# Fitting a minibinder to a helical surface of a bacterial cyclase

How can a small protein cover nonpolar side chains while accommodating the charges around them? This was the problem posed by a site on an adenylate/guanylate cyclase domain-containing protein from a Chloroflexota bacterium, where helices presented alanine, leucine and isoleucine among arginines and glutamates.

Target sequence: MNHLPSGTVTFLFTDIEGSTPLWEREPEKMTVALERHHALLRAAIESNGGQVYKIIGDAFQAAFAAPAQAIEAAVIAQRGLTSELWPTSTPVCVRMGLHIGQAEARGDDYATTHTLNRVARIMSAGYGGQILISVEVADLVRSYLPAGVTFRDMGEHRMKLDFIHLVDKNERAE

Starting minibinder, 66 residues: MTEEESRRRPREFVVKELLERAESEGLEVTDEDRELLRLGIAADSDEEWAALIRRYKEAMQAKRDQ

All structures and binding outcomes here were computed predictions, not measurements. Each trial made replacements in the parent sequence, meaning the best design up to that point, and was judged against it.

## Trial 1: V14G and D46P

Binder V14, in helix 1, rested against target A43 and A44, while binder D46, in helix 3, lay near the like-charged target E46. The variant's predicted binding was far weaker than the parent sequence's, and it could not be placed reliably. Glycine may have left a gap, or proline may have disturbed helix 3.

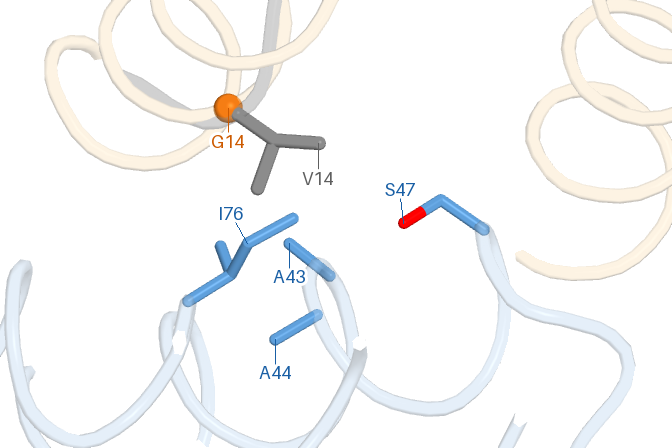
V14G overlaid on the parent's pose, with the old side chain gray, the new residue orange, and target A43, A44, S47 and I76 blue. Throughout, dashed lines are the polar contacts of just the one model drawn; the text counts only contacts that most of the models share.

## Trial 2: P10Q and R11Q

In binder helix 1, P10 lay against target A39 and L40, and R11 grazed target A43. Modelled binding dropped steeply, and no dependable arrangement emerged. Glutamine may have been too long for position 10, although losing the arginine could also have mattered.

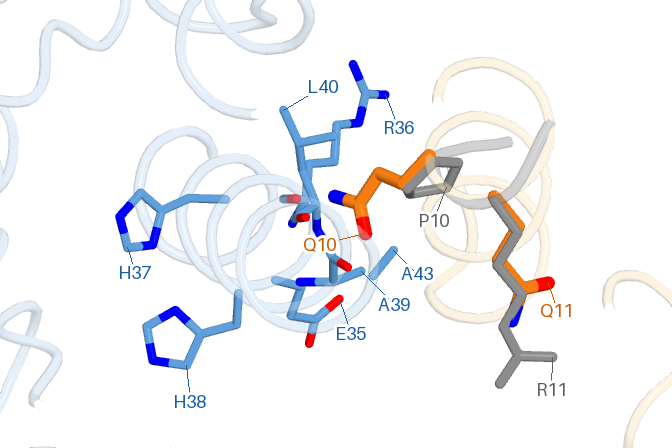
P10Q and R11Q overlaid on the parent's pose, near target R36, A39, L40 and A43.

## Trial 3: V14I and K57R

Binder V14 touched target A43 and A44, while K57, in helix 3, hydrogen-bonded to target N48 and the backbone of target S47. The binder bearing both replacements was predicted to engage far less tightly than the parent sequence. Its placement was uncertain. Both replacements preserved chemical character but added bulk, suggesting a close fit at one or both positions.

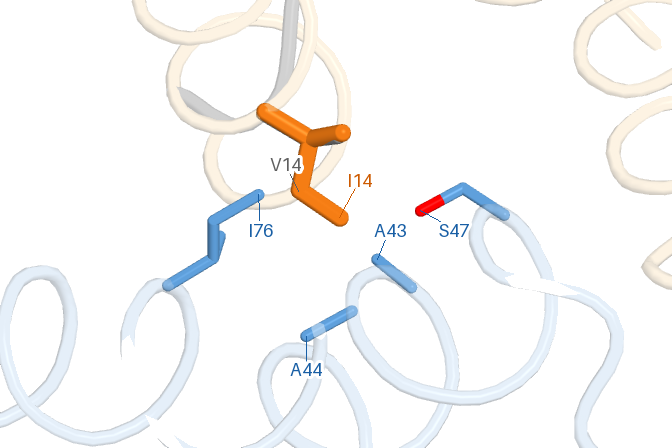
V14I overlaid on the parent's pose, beside target A43, A44, S47 and I76.

## Trial 4: F13H and D46K

The ring of binder F13, in helix 1, covered target I76, R79 and G80, and binder D46 faced target E46. The prediction was a much worse binder, without a trustworthy pose. Lysine should complement glutamate, so the more polar histidine was the likelier culprit, though neither replacement was tested alone.

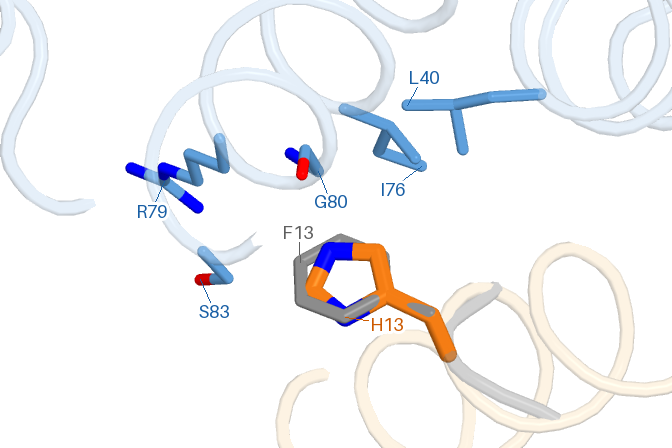
F13H overlaid on the parent's pose, among target L40, I76, R79 and G80.

## Trial 5: R9A and F13N

Binder R9, in helix 1, formed a salt bridge with target E84 while lying near the like-charged target R36. Binder F13 met target I76, R79 and G80. These replacements were predicted to reduce binding greatly, and the complex was poorly defined. Losing the salt bridge, the aromatic surface or both could explain this.

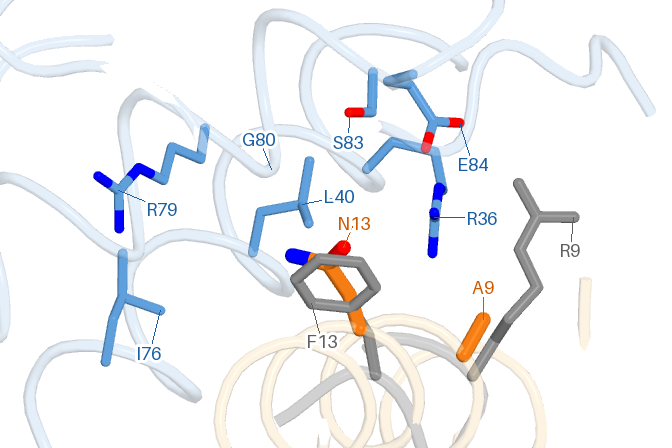
F13N and R9A with target R36, I76, R79, G80 and E84.

## Trial 6: V14Y and E17T

Binder V14 sat against target A43 and A44. One turn along, E17 touched target I76 and formed a salt bridge with target R79. With these replacements, computed binding appeared greatly diminished, and no reliable pose was found. Tyrosine may have crowded the alanines, while neutral threonine could not preserve the salt bridge.

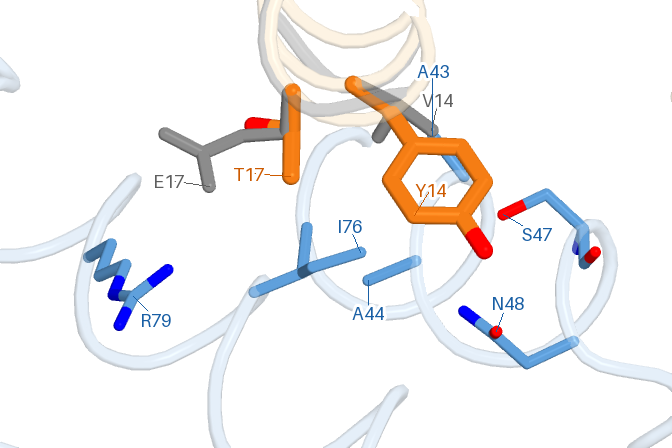
V14Y and E17T overlaid on the parent's pose, near target A43, A44, I76 and R79.

## Trial 7: F13M and E47L

Binder F13 lay over target I76, R79 and G80, whereas binder E47, in helix 3, only brushed target M1. In this variant, the predicted association was far weaker than in the parent sequence, and its geometry was uncertain. Methionine is nonpolar but flexible, so the flat ring may have mattered, although E47L could have contributed.

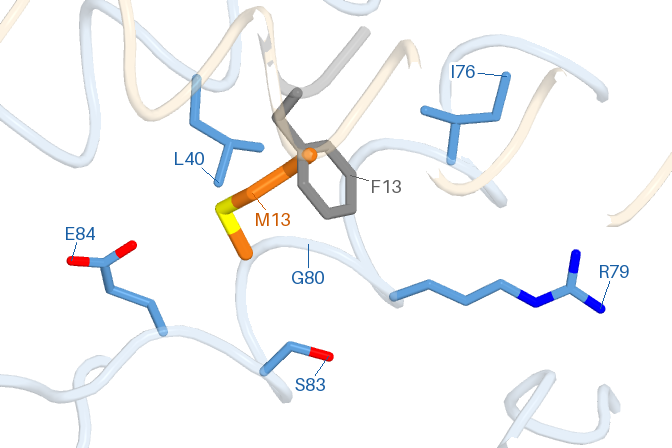
F13M among target L40, I76, R79 and G80.

## Trial 8: F13Q and E47K

The same binder positions received polar side chains, replacing the ring over target I76, R79 and G80 and reversing the charge near target M1. Binding fell sharply in the model, with no credible placement. Glutamine was plausibly a poor cover for that patch, but its effect could not be separated from the lysine's.

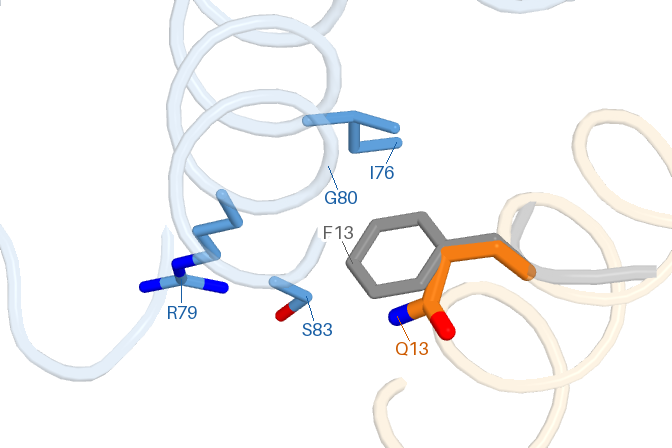
F13Q overlaid on the parent's pose, beside target I76, R79, G80 and S83.

## Trial 9: S6Y and E20A

Neither S6 nor E20, both in binder helix 1, made a lasting target contact. The binder bearing these replacements was predicted to engage more tightly than the parent sequence, and both were carried forward.

Binder Y6 now lay against target R36, while A20 still had no steady partner. Aromatic rings pair well with arginine side chains, so tyrosine may have extended the interface. Alanine may also have helped by favoring the helix.

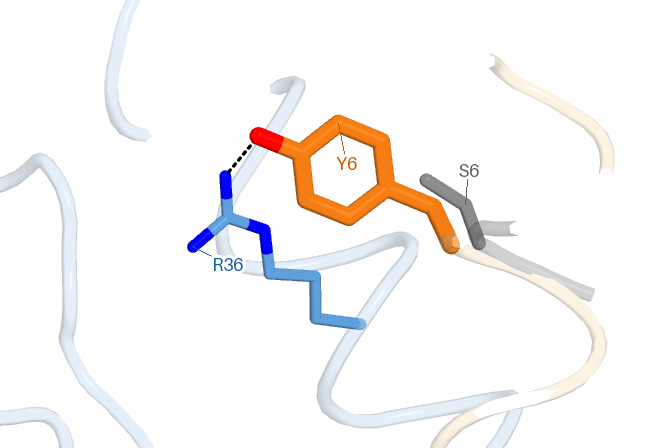
S6Y beside target R36.

## Trial 10: R21Q and E47D

Binder R21, in helix 1, formed a salt bridge with target E72, and binder E47 had no persistent contact. The result was a far worse predicted binder that could not be positioned with confidence. Loss of the charge pair was the simplest explanation, though aspartate could also have weakened helix 3.

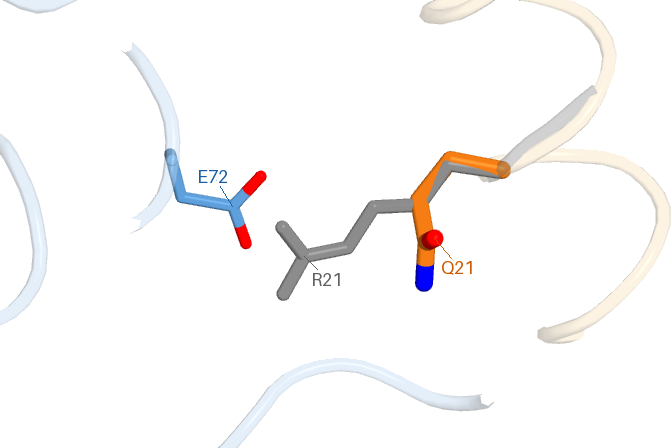
R21Q overlaid on the parent's pose, beside target E72.

## Trial 11: P10G and D46N

Binder P10 contacted target A39 and L40, and binder D46 pressed against target E46 despite their shared charge. The replacements were predicted to enhance binding, and both entered the parent sequence.

Binder G10 only skimmed target L40 and A43, but binder F13 gained contact with target L40. Binder N46 still touched target E46, now without the opposing negative charge. Relief of repulsion, extra room for the phenylalanine or both may have helped.

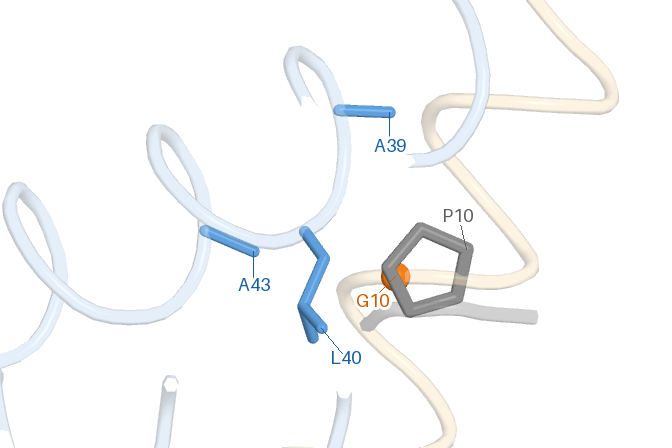
P10G with target A39, L40 and A43.

## Trial 12: F13V and W49M

Binder F13 now spanned target L40, I76, R79 and G80. In helix 3, W49 lay against target A43 and S47 and hydrogen-bonded to the A43 backbone. With both rings replaced, modelled binding appeared greatly diminished.

Binder V13 reached only target L40 and G80, and M49 retained only target S47, losing the hydrogen bond. A new contact between binder K16 and target E171 apparently could not offset the lost aromatic coverage.

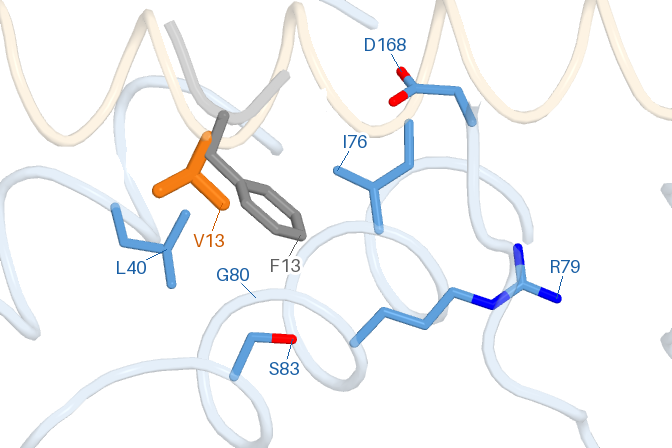
F13V among target L40, I76, R79 and G80.

## Trial 13: G10D and A50V

Binder G10 lightly touched target L40 and A43, and A50, in helix 3, just reached target E46. The variant's predicted hold on the target was far weaker than the parent sequence's.

Binder D10 formed a salt bridge with target R36, and V50 met target E46. Binder R21 gained contacts with target Y144 and P146, and K57 paired with target E72. However, binder F13 lost target L40 and I76, and Y6 lost target E35. The added bulk may have displaced packing worth more than the new salt bridges.

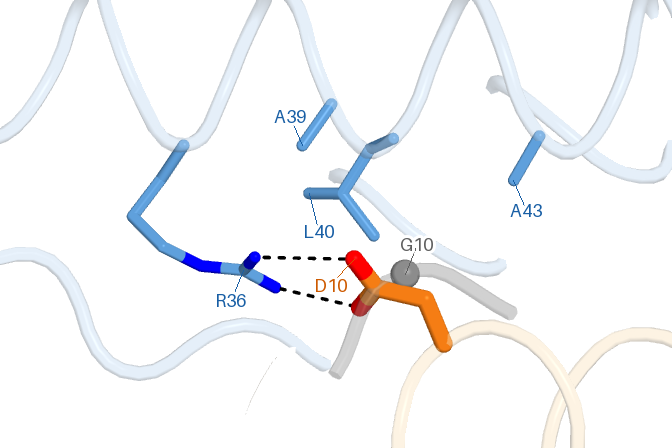
G10D with target R36, A39, L40 and A43.

## Trial 14: Y6F and R7Y

In binder helix 1, Y6 leaned on target E35 and R36, and R7 grazed target A39. Computed binding dropped steeply.

Binder F6 touched target V32, E35 and R36, Y7 met target A39 and R42, and the binder shifted. The new ring at position 7 may have forced a poorer overall fit, or the hydroxyl at position 6 may have mattered. The local contacts alone did not explain the loss.

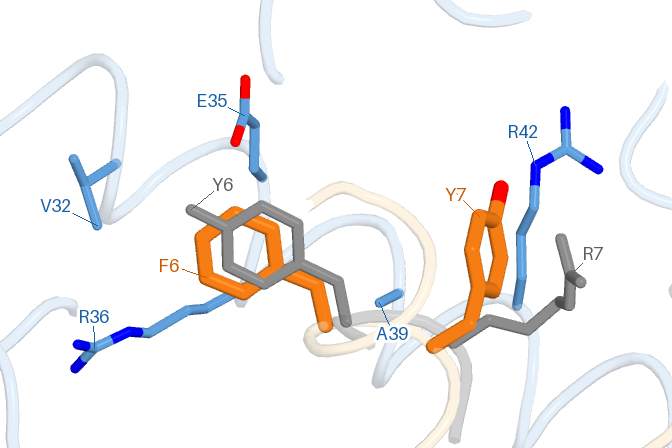
Y6F and R7Y with target V32, E35, R36, A39 and R42.

## Trial 15: E12R and D44K

Binder E12, in helix 1, and binder D44, in a loop, had no stable target contacts. The binder carrying both charge reversals was expected to engage more tightly than the parent sequence, and both were kept.

Neither new side chain steadily touched the target, but binder Y6 gained contact with target V32, and binder R9 with target R36. The benefit was presumably indirect, perhaps through overall charge or a small adjustment of the helices.

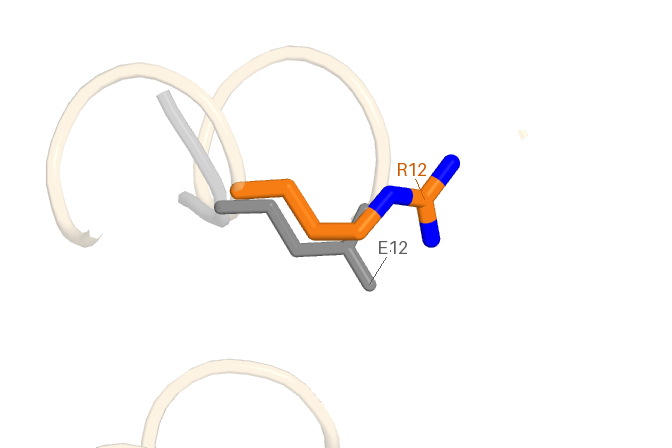
E12R, with no target residue near enough to be drawn.

## Trial 16: Y6R and A20E

Binder Y6 covered target V32, E35 and R36, while A20 brushed target L166. With these replacements, predicted binding appeared greatly diminished.

Binder R6 retained target E35 and R36 and formed a salt bridge with E35, but lost target V32. Binder R9 lost its packing against target R36, and E20 only skimmed target L166 and V167. A charge pair may have been a poor substitute for the ring, although restoring glutamate at position 20 could also have been costly.

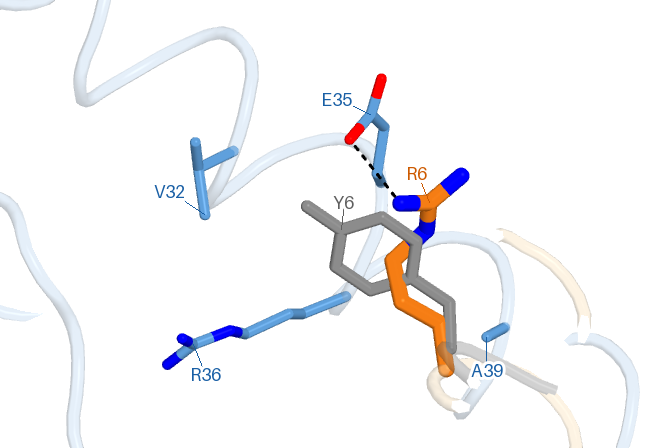
Y6R with target V32, E35, R36 and A39.

## The resulting design and what the target wanted

The best design came from trial 15. It carried S6Y, P10G, E12R, E20A, D44K and D46N, had a confidently modelled interface, and was predicted to bind far better than the start.

Final sequence: MTEEEYRRRGRRFVVKELLARAESEGLEVTDEDRELLRLGIAAKSNEEWAALIRRYKEAMQAKRDQ

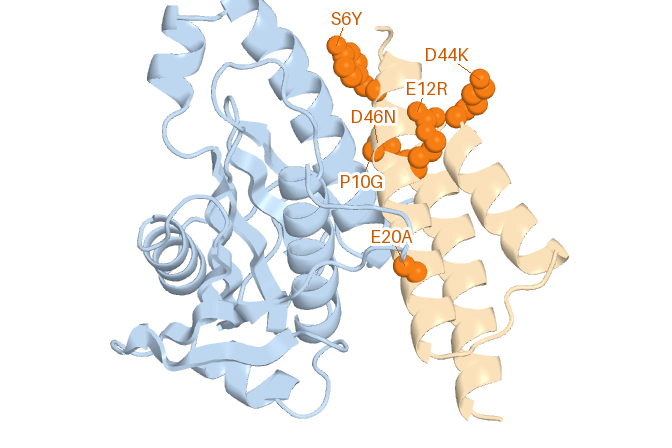
The whole final complex, with the target pale blue, the binder pale orange and side chains differing from the start as orange spheres.

The predictions favored a closely fitted nonpolar center: binder F13 over target L40, I76, R79 and G80, compact V14 against target A43 and A44, and W49 supplying both a broad ring and a hydrogen bond to the target A43 backbone. Binder I53 added contact with target S47, and K57 hydrogen-bonded to target S47 and N48. Around this center, binder R9, E17 and R21 paired with target E84, R79 and E72, respectively.

At the margins, the predictions favored binder tyrosine at 6 with alanine at 20, glycine at 10 with neutral asparagine at 46, and positive side chains at 12 and 44. Because replacements came in pairs, each individual preference remained an inference. The changes to avoid were replacing the central aromatic rings, resizing binder V14, putting a longer polar side chain at 10, removing established salt bridges, and gaining new ones at the expense of nonpolar packing.